Interviewer: What surface of the target does this nanobody cover?

Designer: A largely helical patch on RNA polymerase subunit sigma-70 from Odoribacteraceae, possibly just one domain of it, where hydrophobic side chains lie among charged ones. All structures and binding effects here are computed, not measured.

Interviewer: The target sequence is: MKIEEFKNKILPLRDKLFRLALRIMRSTEDAEDVVQEVMLKMWDIREDWERIGNKEAYCCRMVRNISLGKIGLKEYGNETLDEHWELRLEEERPDERIEKDDNLRWLHELIGRLPEKQRTVIQLRDIEGMSYREIAACMAVSEEQVKVNLFRARKEIREMFLKIDGYGLRKN

The starting binder is: QVQLQESGGGLVQPGGSLRLSCAASGDVSSIWTMGWYRQSPGKQRELVATITFTGTTNHVYSVKGRFTISRENAKNAWYLQMNSLKPEDTGVYYCHALNLWDENSWGQGTQVTVSS

Predicted starting complex, target first:
Amino acid sequence: MKIEEFKNKILPLRDKLFRLALRIMRSTEDAEDVVQEVMLKMWDIREDWERIGNKEAYCCRMVRNISLGKIGLKEYGNETLDEHWELRLEEERPDERIEKDDNLRWLHELIGRLPEKQRTVIQLRDIEGMSYREIAACMAVSEEQVKVNLFRARKEIREMFLKIDGYGLRKN
Amino acid sequence: QVQLQESGGGLVQPGGSLRLSCAASGDVSSIWTMGWYRQSPGKQRELVATITFTGTTNHVYSVKGRFTISRENAKNAWYLQMNSLKPEDTGVYYCHALNLWDENSWGQGTQVTVSS
């Protein structure tokens, strides 16, 4: 019963949770670790699943909290986190496909330049299709704050993209 | 406010092609995502395809490989090329835009009829 519910309701979230963790952590290896922690925790609390109204939002909140905690520890113990953000997995692209003139690659790069709240809200709304209520629960903010952060994220991405488009690197 | 106007609908035989056009006016700089929806008789309006301001496209499975959304920024226009049309593609097609505030704008619709 619990193992079947886990397989049918929790495991299918893995890819969504990984994409969110990657958006926050900017590291494939770290994002995998975060998702693994969330999956283990969800199994550990399986007797309390009936008390969780929206398991998807709950899992996303855990992903975000664990990810932000790990970033905080890195910054405290290693003030070179900003230097590592430019370190790419140049030879490894396990869940990423990048081609020349790939509009998806540009979108992901521009999202990566946003503050964390803006990155998270645009990931959850525009990529994952979550409702404002679910996003608000994930981020522990009001739905109004979700709307404002979404607008700010979209506006910033549009402004950055117009600079690139004016550079002439895109096909219509 | 964004105003949208569709054109290019009509009657076509099965296997035929049509190209729908949408022209946008007003606050076009606020557009985030552009798209096409359709409504078949007796059914709810459903998504067909989207294209973002960055040019990223998405098509629903039922039209993938047959329909192609595209845009022309200089004209504030986007298009739906519909190939290999089937009777089940019959319906009213609506141009759609989503702005930065997640607000919808809709065209008035253009009829597409696929019949022998």

How do they meet?

Designer: Numbering sequentially along each chain, the binder's W32 in CDR1 rests on target I122, D126, R154 and I157. F53 in CDR2 covers target I157, R158 and F161, while CDR3 gathers around target F151 and R154. Each mutant is compared with the reference, the best design so far.

Interviewer: What does N58K do in CDR2?

Designer: Computed binding goes up, and this becomes the reference. N58 has no stable contact, whereas the lysine lies against target I98 in a shifted pose. Its long hydrocarbon stem may supply useful packing, despite the like charge of target R93 nearby.

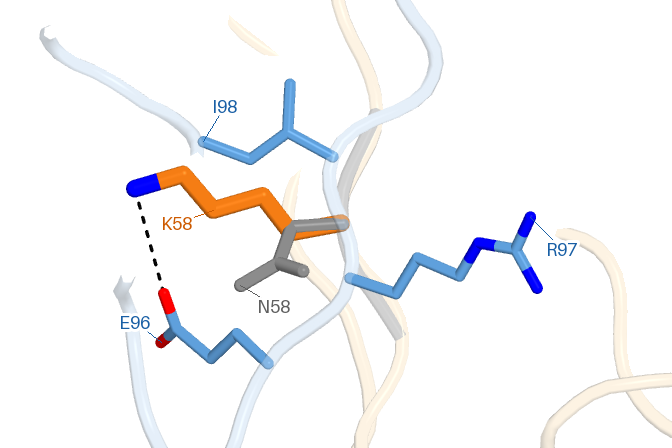
N58K near target E96, R97 and I98, with the old side chain gray, the new one orange and target residues blue. Dashes in these pictures mark polar contacts in a single prediction; some don't hold up in repeat predictions, and the text doesn't count them.

Interviewer: And L100F+D102N in CDR3?

Designer: Predicted affinity falls sharply, and no reliable pose emerges. In the reference, L100 packs against target F151, R154 and K155. D102 forms salt bridges with target R125 and R154 and a hydrogen bond with Y132. Asparagine lacks that charge, a plausible cause, though the replacements cannot be separated.

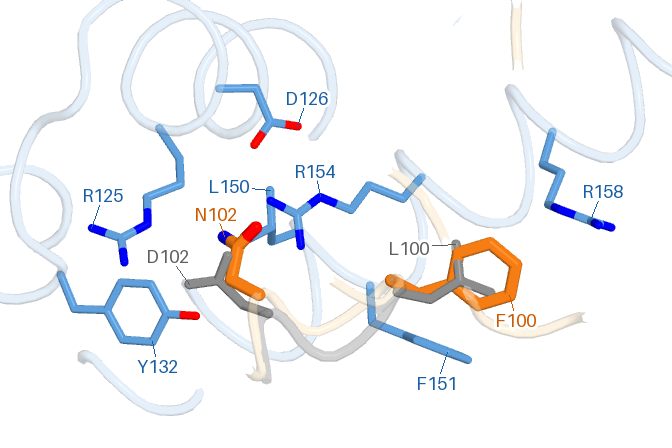
L100F+D102N overlaid on the reference pose, near target R125, Y132, F151 and R154.

Interviewer: How does N99L+D102G fare?

Designer: It underperforms badly in silico, with no dependable placement. N99 bonds to target R154 through its backbone, which leucine could in principle do too. Glycine, however, removes the carboxylate between the target's arginines and may loosen the loop.

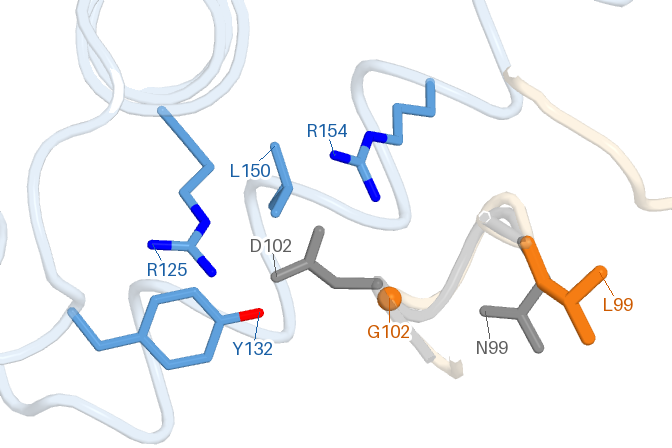
N99L+D102G overlaid on the reference pose, near target R125, Y132, L150 and R154.

Interviewer: What about N99D+D102T?

Designer: Computed binding goes far down, and the pose is uncertain. The loop keeps a negative charge, now at 99, but threonine cannot make D102's salt bridges. Charge may need exact placement, although N99D could do harm of its own.

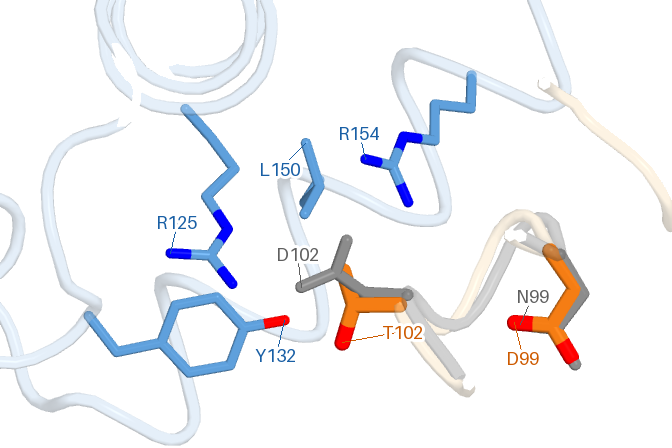
N99D+D102T overlaid on the reference pose, near target R125, Y132, L150 and R154.

Interviewer: What happens with F53Y in CDR2?

Designer: It is predicted to be harmful. Both rings contact target R158 and F161, but the pose moves. Binder T54 loses its packing against F161, and N99 its backbone bond to R154. The added hydroxyl may fit poorly on this mostly hydrophobic spot.

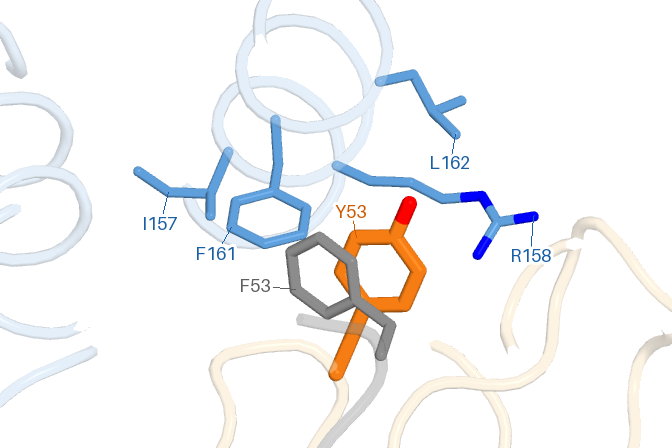
F53Y beside target I157, R158, F161 and L162.

Interviewer: And L100Y+D102Y?

Designer: Predicted affinity falls steeply, with no trustworthy pose to inspect. Bulky rings replace both the leucine against target F151 and the aspartate between R125 and R154. Every mutant lacking D102 fares very poorly, which suggests it matters, but each carries a second replacement.

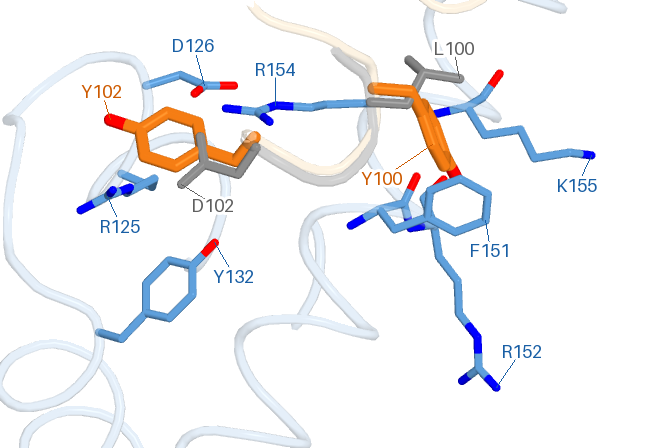
L100Y+D102Y overlaid on the reference pose, near target R125, Y132, F151 and R154.

Interviewer: In CDR1, what does S29H+W32F do?

Designer: This pair is predicted to be very harmful, and the binder finds no convincing position. S29 bonds to target R158 through its backbone. W32 packs against target I122, R154 and I157 and hydrogen-bonds to D126. Phenylalanine is smaller and lacks the ring NH, so it is a likely culprit, though not an isolated one.

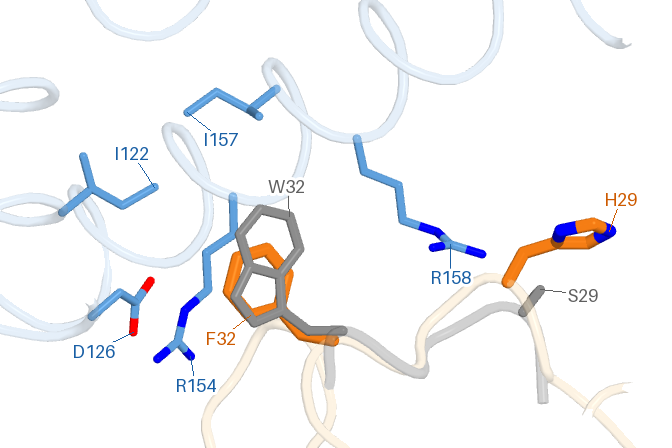
S29H+W32F near target I122, D126, R154, I157 and R158.

Interviewer: How about T57R+L98F, spanning CDR2 and CDR3?

Designer: The mutant underperforms by a wide margin in silico. T57 only grazes target R97, I98 and E99, and the arginine only grazes K100. Either residue at 98 just brushes target R154. These faint contacts explain little, but the pose shifts, parting binder W32 from I122 and breaking N99's bond to R154.

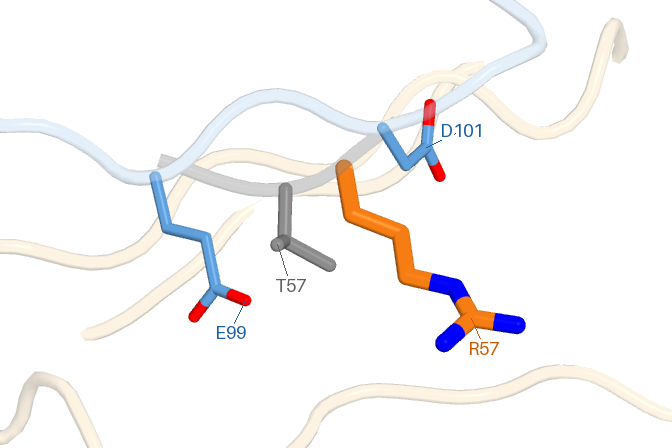
T57R near target E99 and D101.

Interviewer: What does S29A do?

Designer: Predicted affinity rises, so it joins N58K in the reference. Alanine keeps the backbone bond to target R158, which needs no serine hydroxyl. As the pose adjusts, binder I31 adds its own backbone bond to R158, although D102 loses some packing. CDR1 may simply sit better against that arginine.

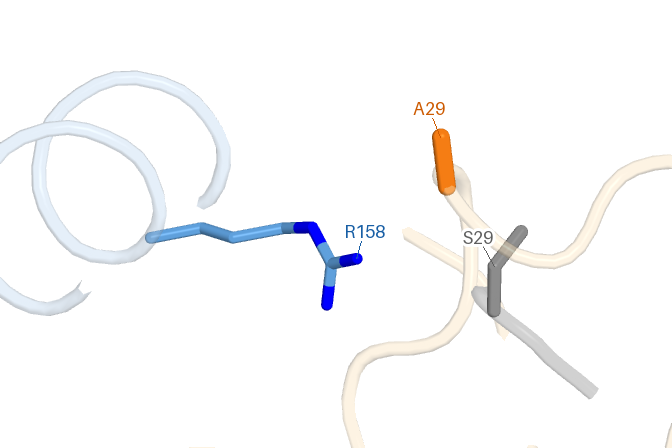
S29A beside target R158.

Interviewer: And I31T, close by?

Designer: Computed binding goes down heavily, leaving no credible pose. I31 bonds to target R158 through its backbone, which threonine shares, so the contacts don't explain this. Perhaps the larger hydrophobic side chain holds the loop in shape.

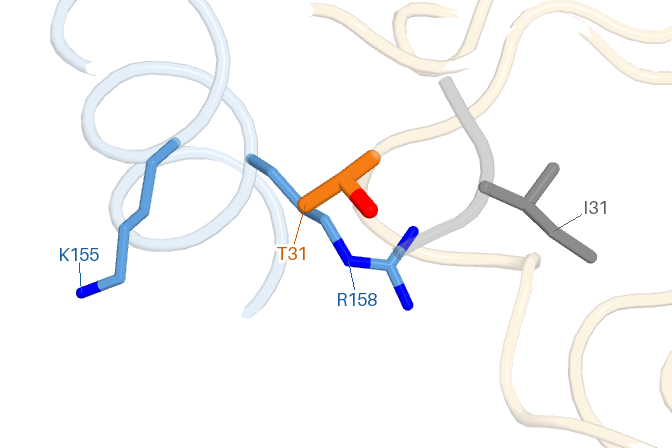
I31T overlaid on the reference pose, near target K155 and R158.

Interviewer: What comes of A29H+F53Y?

Designer: It underperforms in silico. Histidine preserves the backbone bond to target R158, but binder I31 loses its own. Tyrosine keeps target R158 and F161 while giving up F53's contact with L162. That fits the earlier result for F53Y alone, and leaves histidine's share unclear.

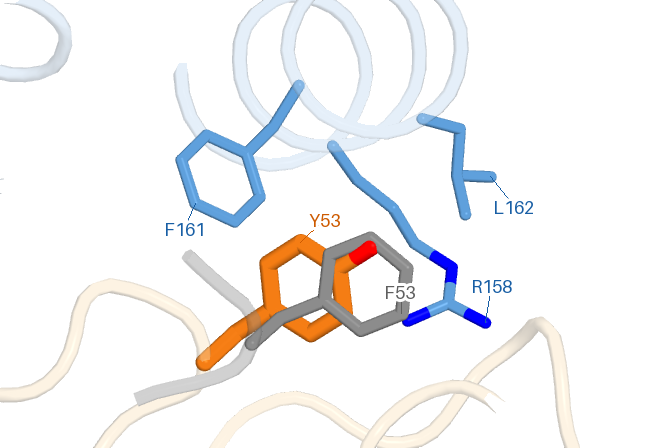
F53Y beside target R158, F161 and L162.

Interviewer: What about T52M+L100W?

Designer: The mutant outperforms the reference in silico and takes its place. T52 has no lasting contact, but methionine reaches target L107. Tryptophan retains leucine's packing against target F151, R154 and K155 and extends to R158, though the backbone bond to R154 goes. In the shifted pose, binder T56 hydrogen-bonds to target D101, and T57 pairs backbone to backbone with E99. Both larger side chains plausibly fill open space, but neither can be credited alone.

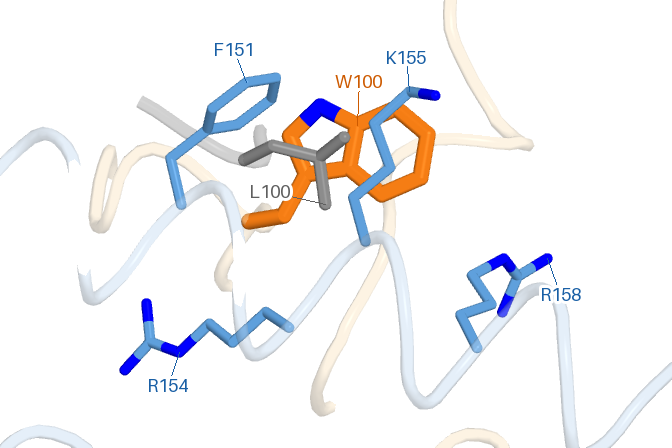
L100W against target F151, R154, K155 and R158.

Interviewer: How does W32M do?

Designer: Predicted affinity falls a long way, with no settled pose. Methionine is hydrophobic, but it offers neither a flat ring for target I122, R154 and I157 nor a donor for D126. Hydrophobicity alone seems insufficient.

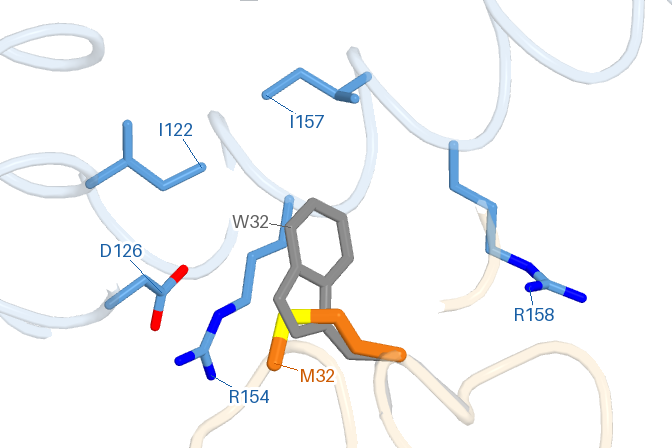
W32M overlaid on the reference pose, near target I122, D126, R154 and I157.

Interviewer: And W32Q?

Designer: It too is predicted to be very harmful, and its placement is unreliable. Glutamine could donate a hydrogen bond to target D126, but lacks the broad nonpolar face. The site probably wants both features of tryptophan.

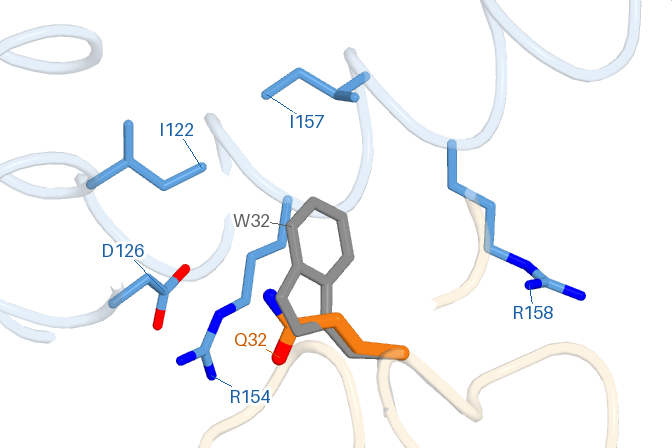
W32Q overlaid on the reference pose, near target I122, D126, R154 and I157.

Interviewer: What does L98Q do in CDR3?

Designer: Computed binding goes down. Leucine only skims target R154, and glutamine holds no contact. The pose moves, and although binder W100 gains a backbone bond to R154, T56 and T57 lose their bonds to target D101 and E99, and F53 leaves I157. L98 may support the binder's shape indirectly.

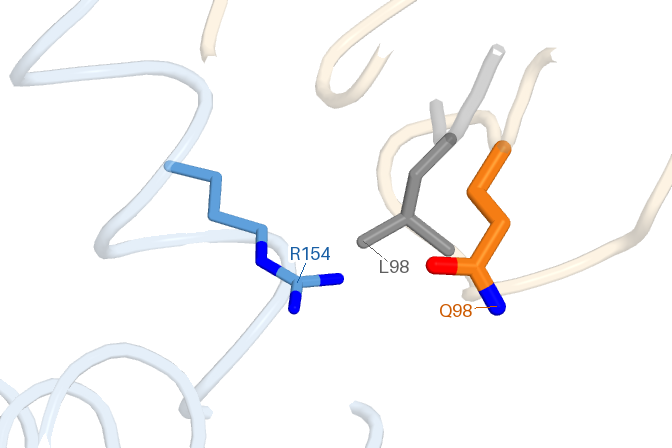
L98Q near target R154.

Interviewer: Which design comes out best overall?

Designer: The one carrying S29A+T52M+N58K+L100W. Its predicted binding is far above the starting design's, with moderate confidence in the interface.

Its sequence is: QVQLQESGGGLVQPGGSLRLSCAASGDVASIWTMGWYRQSPGKQRELVATIMFTGTTKHVYSVKGRFTISRENAKNAWYLQMNSLKPEDTGVYYCHALNWWDENSWGQGTQVTVSS

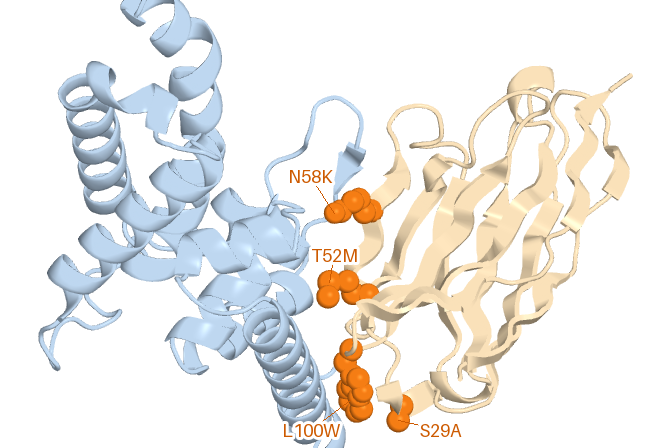
The whole final complex, with the target pale blue, the binder pale orange and side chains that differ from the start as orange spheres.

Interviewer: So what does this target want from a binder?

Designer: The predictions favor tryptophan at binder position 32, covering target I122 and I157 while bonding to D126, and aspartate at 102, between target R125 and R154. They favor phenylalanine at 53 against target F161, and a small residue at 29, with the CDR1 backbone bonding to R158. Methionine at 52 and tryptophan at 100 are favored as a pair, reaching target L107 and F151. Lysine at 58 packs against target I98 and, in the final model, forms a salt bridge with E96, while binder T57, H59 and Y61 make backbone bonds along target D95 to E99.

They argue against replacing W32, adding a hydroxyl at 53, or putting polar residues in place of I31 and L98, even though those side chains show little direct contact. Removing D102's charge also looks costly, though that evidence comes only from paired replacements.